# Antibody Fv variants against the bacterial protein ApaG

Target, ApaG: MAADHEYSATTRSIMVAVRPFYVDDQSSPEDGQFVFAYRIRIENHGDETVQLRARHWRIIDGLGRLQEVRGAGVVGEQPVLAPGESFEYTSGAPLTTPSGIMGGSYQMESAGGETFEVQIPTFSLDSPHATHTIN

Starting heavy chain (HC) and light chain (LC), each numbered sequentially: VH: EVQLVQSGAEVKKPGESLKISCKGSGYTLTWYYIGWVRQMPGKGLEWMGIIYMGNSDTRYSPSFQGQVTISADKSITTAYLQWSSLKASDTAMYYCARILWYFDDLKTHWGQGTLVTVSS VL: DIVMTQTPLSSPVTLGQPASISCRSSQSLLYGDGFHSLYWLQQRPGQPPRLLIYEVSNRDSGVPDRFSGSGAGTDFTLKISRVEAEDVGVYYCMQIDNLLMTFGGGTKVEIK

This is the structural model for those sequences.
Amino acid sequence: MAADHEYSATTRSIMVAVRPFYVDDQSSPEDGQFVFAYRIRIENHGDETVQLRARHWRIIDGLGRLQEVRGAGVVGEQPVLAPGESFEYTSGAPLTTPSGIMGGSYQMESAGGETFEVQIPTFSLDSPHATHTIN
Amino acid sequence: EVQLVQSGAEVKKPGESLKISCKGSGYTLTWYYIGWVRQMPGKGLEWMGIIYMGNSDTRYSPSFQGQVTISADKSITTAYLQWSSLKASDTAMYYCARILWYFDDLKTHWGQGTLVTVSS
Amino acid sequence: DIVMTQTPLSSPVTLGQPASISCRSSQSLLYGDGFHSLYWLQQRPGQPPRLLIYEVSNRDSGVPDRFSGSGAGTDFTLKISRVEAEDVGVYYCMQIDNLLMTFGGGTKVEIK
């Protein structure tokens, strides 16, 4: 059921929607390998063209360990979004715990050369192997 | 377990057609790419092109545009590289690579390679 | 087209000694604020390539910490702090721009 939730945030009229899900056939719980995926949709509701230049992820696993990932673009691309355009991609999140939390930001560049950050909503990574027992 | 298994070695003559395959196993989702890389004997790596398994969207390196066809059958998780008319200069090792992204960063898994020999 | 130039073409090293491989791009690989789309691959003899380093300096999973990457702009370096027998092979730098990938010519590392 967790796979159907969509999270969203908007920064300067750039909307970011995230749909996370657990990838059972890529996971090996007996070996401590839990693979999640997240489908991202980025929509430009503003009036100027922007280009995604970089991303910054913050990942907190089920043991509270923080991992940060920074890099150029997303999935080998630096999408250019004119007003009304959108871009979608899917990426994976391998964890060694059955649950976690992700969030972060994109660095965008406007047509005028200004750089700014667009927030990625914080979302949970949930698997059927997470221990959520309340006694 | 993720595995990429390529079709076996080929010995062909100039002018013949050929279609080689790269079959994935151990995964059901199609949110990844299959890329093809040529390595001519004693030479380096050359990127040929890439196909998105989700919708068969294909991009070619400029050097290979019009020289080969990259295709997929996602129902059997298989990508293909094909020539309509082989040349001796097509003699090479051909690798497929499963390309997907972890935290938006490149992740690759490689097939074992298919040796194609084209000689008269 | 971005051209990737590696030096040296061959790097014979004594076992246990360091190796250093240079990669130069024909134009800046800088994307965003301080990020570069530069990768290193390892190809052992008779094996397919393997991703070694991503985003200049980050080791891929299972890559020993004797491998390190550095650089910025157009000039990048892969270092092996203490070469082991299993490190024999050819090393390629690679760049990605909108899923268009190009490789350097390769640097052969071998034990002398």
């Amino acid at each position: 059921m967790a796979a159907d939730h969509e999270y969203s945030a908007t920064t300067r009229s750039i909307m970011v929607a995230v749909r996370p899900f657990y990838v059972d056939d890529q996971s090996s719980p007996e070996d401590g390998q839990f693979v999640f995926a997240y489908r991202i949709r980025i929509e430009n509701h503003g009036d100027e063209t922007v280009q995604l230049r970089a991303r910054h992820w913050r990942i907190i696993d089920g043991l509270g360990r923080l991992q940060e990932v920074r890099g150029a673009g997303v999935v080998g691309e630096q999408p250019v979004l004119a007003p009304g355009e959108s871009f979608e991609y899917t990426s994976g999140a391998p964890l060694t715990t059955p649950s976690g939390i992700m969030g972060g930001s994109y660095q965008m560049e406007s047509a005028g050369g200004e750089t700014f950050e667009v927030q990625i909503p914080t979302f949970s990574l949930d698997s059927p192997h997470a221990t959520h027992t309340i006694n | 377990e993720v595995q990429l298994v390529q079709s076996g070695a080929e010995v062909k003559k100039p002018g013949e057609s050929l279609k080689i395959s790269c079959k994935g196993s151990g995964y059901t989702l199609t949110w990844y790419y299959i890329g093809w890389v040529r390595q001519m004997p004693g030479k380096g790596l050359e990127w040929m092109g890439i196909i998105y398994m989700g919708n068969s969207d294909t991009r070619y390196s400029p050097s290979f545009q019009g020289q080969v066809t990259i295709s997929a059958d996602k129902s059997i998780t298989t990508a293909y590289l094909q020539w309509s008319s082989l040349k001796a200069s097509d003699t090479a090792m051909y690798y497929c690579a499963r390309i997907l992204w972890y935290f938006d960063d490149l992740k690759t898994h490689w097939g074992q390679g298919t040796l194609v020999t084209v000689s008269s | 087209d971005i051209v990737m130039t590696q030096t040296p073409l061959s790097s014979p090293v004594t076992l246990g000694q360091p190796a250093s491989i240079s990669c130069r791009s024909s134009q800046s690989l800088l994307y965003g604020d301080g990020f570069h789309s530069l990768y290193w691959l390892q190809q052992r003899p008779g094996q397919p390539p393997r991703l070694l380093i991503y985003e200049v300096s980050n080791r891929d999973s299972g890559v020993p910490d004797r491998f390190s990457g550095s650089g910025a702009g157009t000039d990048f370096t892969l270092k092996i702090s203490r070469v082991e027998a299993e490190d024999v092979g050819v090393y390629y730098c690679m760049q990605i721009d909108n899923l268009l990938m190009t490789f350097g010519g390769g640097t052969k590392v071998e034990i002398k």

Every structure and binding outcome here is a computational prediction, not a measurement.

## Design 1: HC Y33N

Does HC Y33N make the starting binder stickier to the target?

Result: Yes, it is predicted to be stickier. In CDR-H1, HC Y33 only grazes target E77, and the smaller asparagine makes no lasting contact. Nearby, HC L29 comes to rest against target Q26, but these small shifts do not clearly explain the gain. This design becomes the reference, the best so far, on which the next replacement is made and judged.

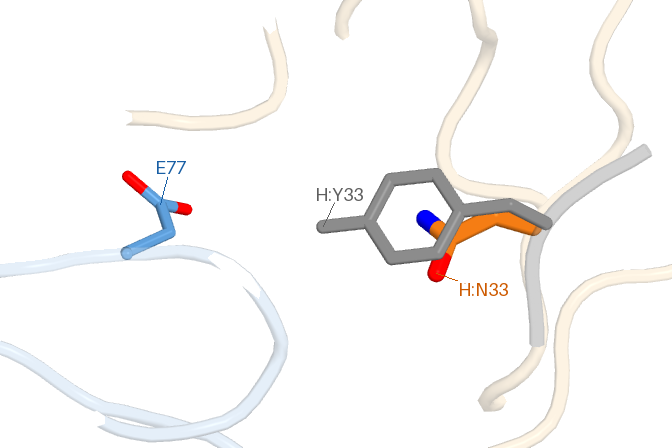
HC Y33N near target E77, with the old side chain in gray, the new one in orange and the target in blue. Throughout, dashed lines are the polar contacts of just the one model drawn; the text follows the consensus of the predictions, so the two can differ.

## Design 2: HC W31H

Is HC W31H expected to increase affinity for the target?

Result: No; a decrease is expected. HC W31, in CDR-H1, lies against target V23, A37 and T90, whereas histidine keeps only T90. Its smaller, more polar ring probably covers too little of this largely nonpolar patch. The reference keeps tryptophan.

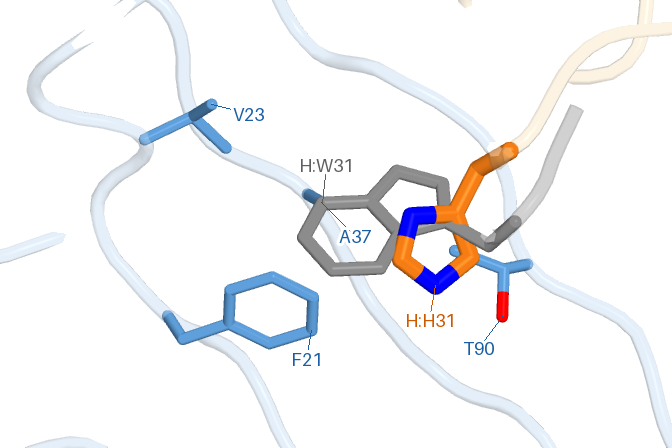
HC W31H with target F21, V23, A37 and T90.

## Design 3: HC G54E

If HC G54E is introduced, what happens to binding?

Result: Predicted binding increases. Glycine at this CDR-H2 position has no stable contact with the target, while glutamate forms a salt bridge with target R39. Placing a negative charge beside that positive strand residue is the likely source of the gain. The reference now carries HC Y33N and HC G54E.

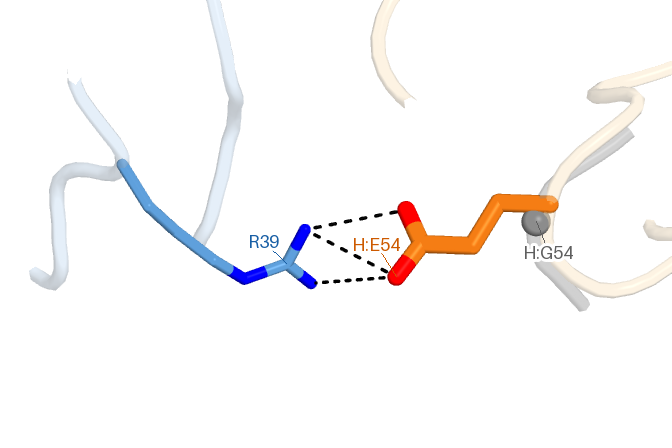
HC G54E with target R39.

## Design 4: HC T30S

How would you describe the impact of HC T30S on binding?

Result: Negligible, according to the prediction. Threonine and serine both skim target F21, R39 and T90 from CDR-H1. The replacement keeps the hydroxyl and removes a methyl group that seems to contribute little. The reference is unchanged.

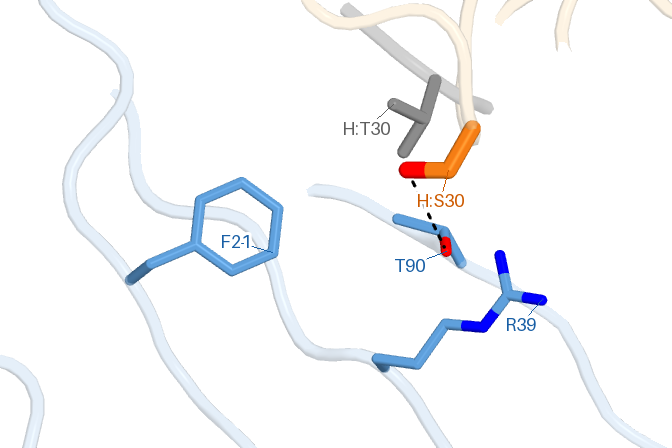
HC T30S with target F21, R39 and T90.

## Design 5: HC T28Y

What does HC T28Y do to the binder's affinity?

Result: Nothing meaningful; predicted affinity holds steady. The backbone of HC T28, in CDR-H1, hydrogen-bonds to D25 in a target helix. With tyrosine that bond disappears, leaving only glancing contact with target D25 and Q26. The bond appears dispensable, and the large ring finds no snug site. The reference keeps threonine.

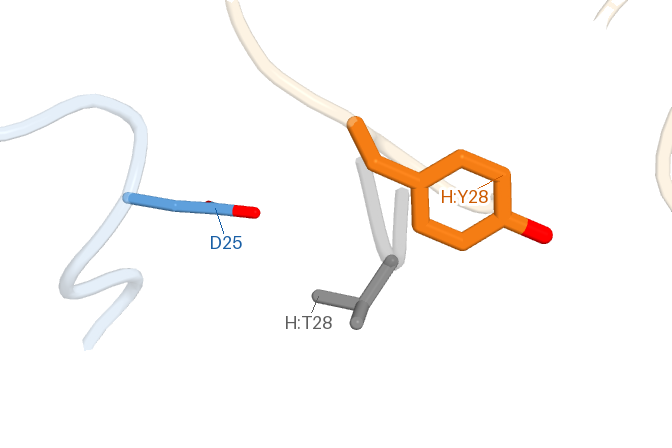
HC T28Y near target D25, with the old binder superimposed on the new pose.

## Design 6: HC E54W

What is the net effect on binding when the reference receives HC E54W?

Result: A net loss in predicted binding. Tryptophan leans against target R39 but cannot form the salt bridge that glutamate makes. Since glutamate outperforms both tiny glycine and bulky tryptophan, complementary charge probably matters more here than filling space. HC E54 stays.

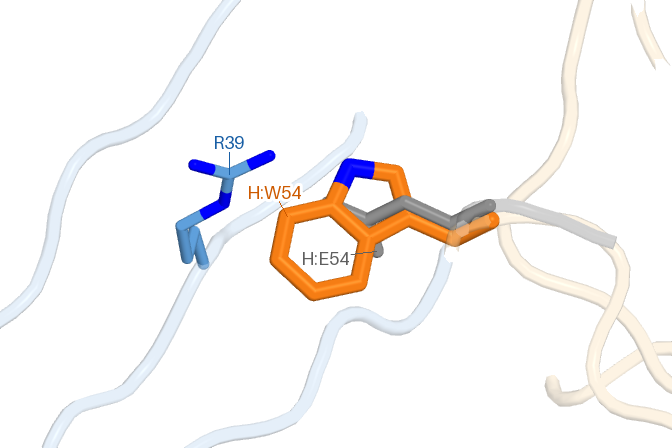
HC E54W with target R39.

## Design 7: LC G32M

Does LC G32M make this binder stickier to the target?

Result: No, it is modelled as about equally sticky. LC G32, in CDR-L1, sits just within reach of target R53, A54 and Q107. Methionine stretches across target R53, Q107, E109 and T115, and HC T28 gains contact with target F21. However, the backbone of LC D33 loses its hydrogen bond to target Q107, so gains and losses may cancel. The reference keeps glycine.

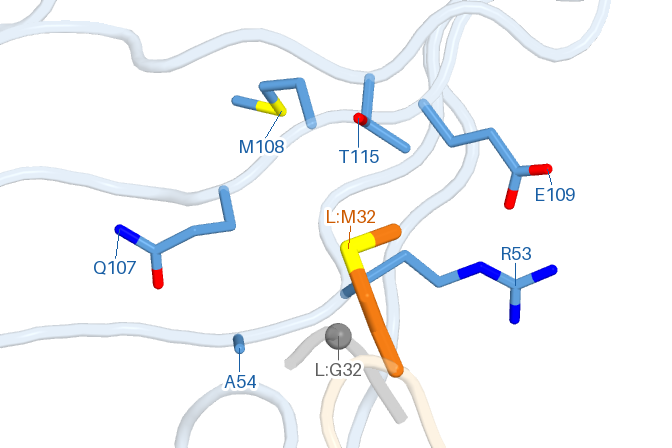
LC G32M with target R53, A54, Q107, M108, E109 and T115.

## Design 8: HC W101Q

Is HC W101Q expected to increase affinity?

Result: No; affinity is expected to fall. HC W101, in CDR-H3, rests on target V75, G76 and S91, while its backbone hydrogen-bonds to target S91 and G92. Glutamine preserves those bonds but no longer covers G76. Elsewhere, HC L106 gains contact with target V75 and G76, and HC T28 loses its backbone bond to target D25.

The broad indole ring probably fits against the target's glycine-containing loop better than a flexible, polar side chain does. The reference keeps tryptophan.

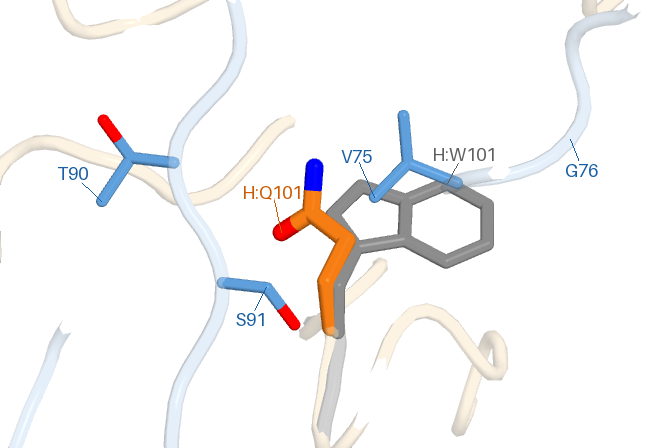
HC W101Q with target V75, G76, T90 and S91.

## Design 9: HC D104Y

Suppose HC D104Y is introduced. What happens to binding?

Result: Predicted binding decreases sharply. The side chain of HC D104, in CDR-H3, hydrogen-bonds to target Y38, W57, Y89 and S91, and fits closely among target R55, W57, V74 and Y89. Its backbone adds bonds to target Y38, S91 and V75.

The tyrosine variant cannot be placed reliably on the target, so its contacts are unknown. A compact carboxylate suits a pocket lined with hydrogen-bond donors, and a bulky, neutral ring probably can neither fit there nor sustain the network. HC D104 stays.

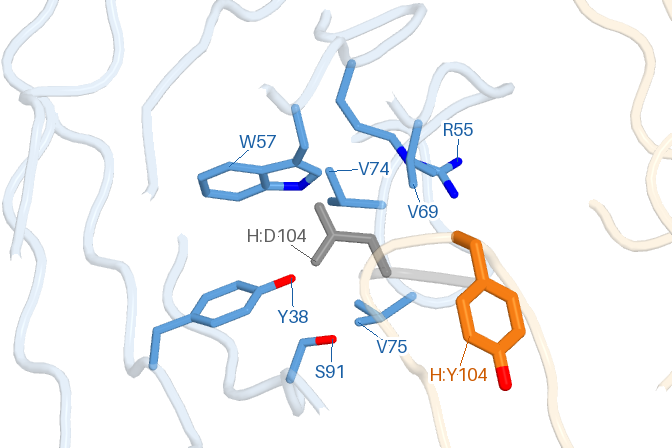
HC D104Y superimposed on the reference pose, with target Y38, R55, W57, V69, V74, V75 and S91.

## Design 10: HC N33Y and LC F35N

How would you describe the combined impact of HC N33Y and LC F35N on binding?

Result: Positive, according to the prediction. HC N33Y restores the starting tyrosine and its faint contact with target E77, which asparagine lacks. In CDR-L1, LC F35 spans target A54, R70, G71 and A72, while the smaller asparagine touches only G71 and A72. Elsewhere, LC E55 gains a salt bridge with target R55, the HC G26 backbone gains a hydrogen bond to target Q26, and HC W31 loses contact with target V23.

The new polar interactions may outweigh the lost packing. Design 1 favors asparagine at HC position 33, which hints that the benefit comes from LC F35N, but that replacement is never made alone on this reference, so the credit stays with the pair. Both enter the reference, alongside HC G54E.

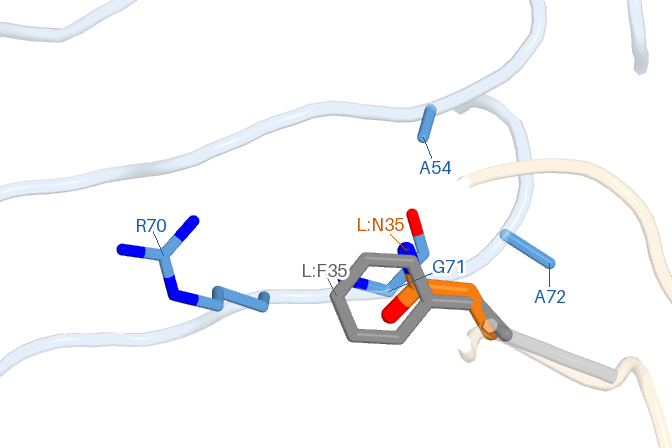
LC F35N with target A54, R70, G71 and A72.

## Design 11: HC W31F

What does HC W31F do to affinity for the target?

Result: It lowers the predicted affinity. In this reference, HC W31 covers target A37, T90, S91 and G92, whereas phenylalanine meets target F21 and T90. The salt bridge from HC E54 to target R39 is lost, as is the hydrogen bond from LC N98 to the backbone of target Q78. HC L29 shifts from target Q26 to V23, and HC Y27 picks up the Q26 contact.

Polar histidine and nonpolar phenylalanine both fall short here, suggesting that the size and shape of tryptophan's double ring matter. The reference keeps it.

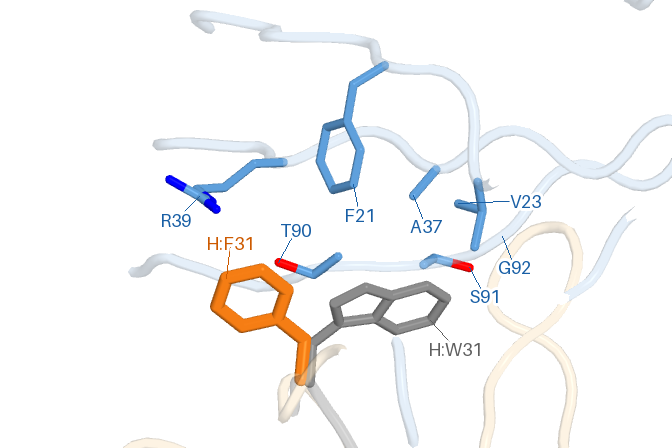
HC W31F with target F21, V23, A37, R39, T90, S91 and G92.

## Design 12: HC F103Q

What is the net effect on binding of adding HC F103Q to the reference?

Result: A net loss is predicted. HC F103, in CDR-H3, nestles among the hydrophobic target residues I59, V69, A93, P94 and M102. Glutamine keeps the backbone bonds to target R55, S91 and G92, still touches I59 and V69, and adds a hydrogen bond to target Q67. HC D104 also settles against target Y38. These additions apparently cannot repay the lost nonpolar contact with target A93, P94 and M102. The reference keeps phenylalanine.

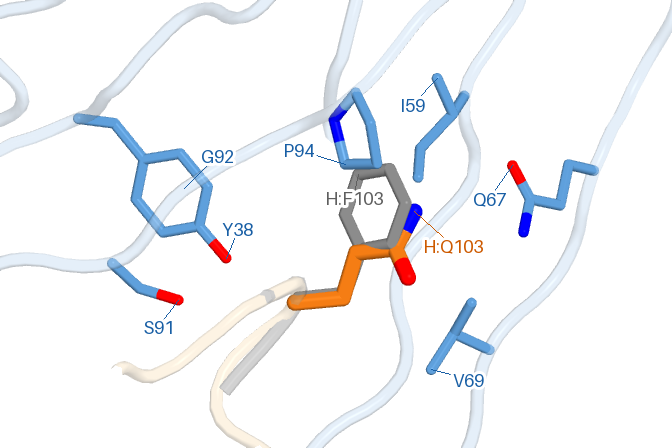
HC F103Q with target Y38, I59, Q67, V69, S91, G92 and P94.

## Design 13: LC S57D

Does LC S57D make the binder stickier?

Result: No, it is predicted to be about as sticky as before. Neither serine nor aspartate at this CDR-L2 position holds a contact with the target, so the added charge presumably has no partner there. The reference is unchanged.

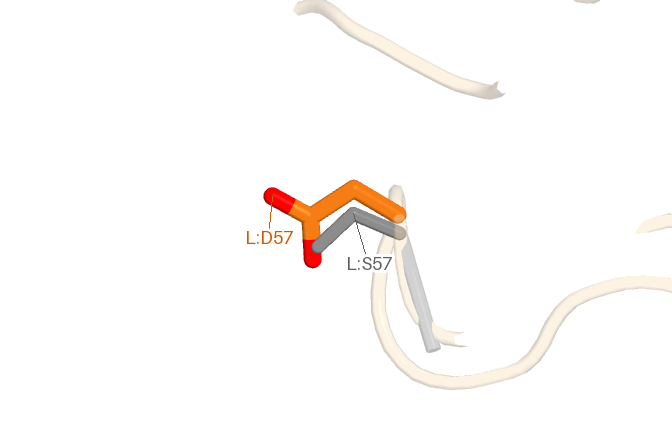
LC S57D, with no target residue close enough to be drawn.

## Design 14: LC Y31N

Is LC Y31N expected to increase the binder's affinity?

Result: No; little or no change is expected. Both side chains lie against target A72 and Q78 from CDR-L1. Asparagine adds a hydrogen bond to Q78, and HC D104 gains packing against target Y38. Meanwhile, LC N98 loses its bond to the target Q78 backbone, and LC E55 loses its salt bridge with target R55. The exchange seems roughly even, and the reference keeps tyrosine.

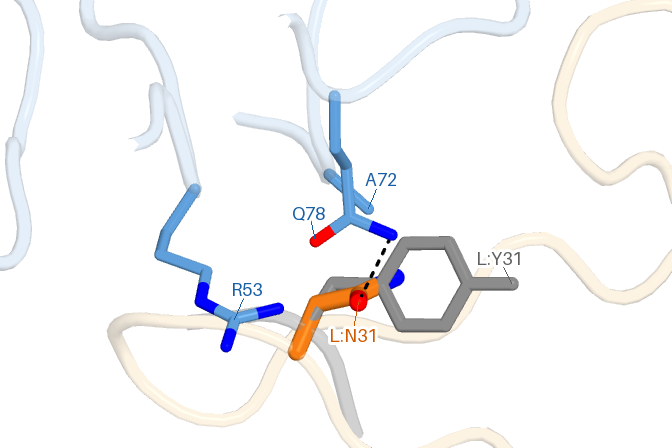
LC Y31N with target R53, A72 and Q78.

## The best design overall

Design 10 ranks highest: VH: EVQLVQSGAEVKKPGESLKISCKGSGYTLTWYYIGWVRQMPGKGLEWMGIIYMENSDTRYSPSFQGQVTISADKSITTAYLQWSSLKASDTAMYYCARILWYFDDLKTHWGQGTLVTVSS VL: DIVMTQTPLSSPVTLGQPASISCRSSQSLLYGDGNHSLYWLQQRPGQPPRLLIYEVSNRDSGVPDRFSGSGAGTDFTLKISRVEAEDVGVYYCMQIDNLLMTFGGGTKVEIK

It differs from the start only by HC G54E and LC F35N, because HC position 33 is back to tyrosine. Its predicted binding is far better than that of the start, and its interface is modelled with confidence.

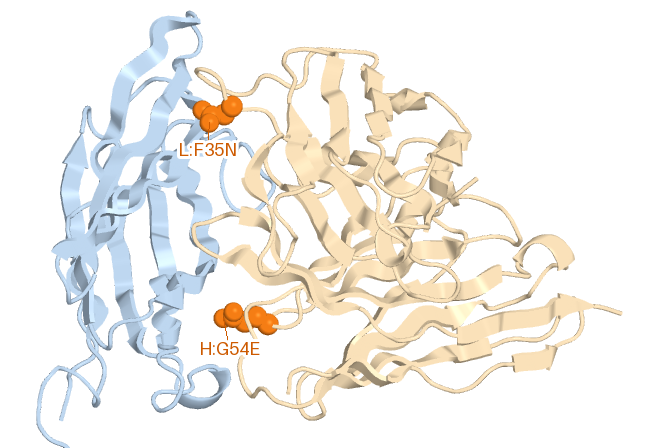
The whole final complex, with ApaG in pale blue, the binder in pale orange and the side chains changed by HC G54E and LC F35N as orange spheres.

## What ApaG wants from a binder

The predictions favor an interface anchored by CDR-H3: a small, acidic HC D104 among target Y38, W57, Y89 and S91, a hydrophobic HC F103 in the pocket around target I59, P94 and M102, and a broad HC W101 over target V75 and G76. Beyond that loop, they favor the large ring of HC W31 against target A37 and T90, and a negative HC E54 opposite target R39. A small, polar LC N35 is favored in combination with HC Y33.

The predictions argue against smaller rings at HC 31, glutamine in place of the aromatics at HC 101 and 103, and bulky aromatics in place of the acids at HC 54 and, above all, HC 104. The replacements tried at HC 28 and 30 and at LC 31, 32 and 57 make little predicted difference, even when they add contacts. Matching each side chain's charge and shape to its site appears to matter more than touching more of the target.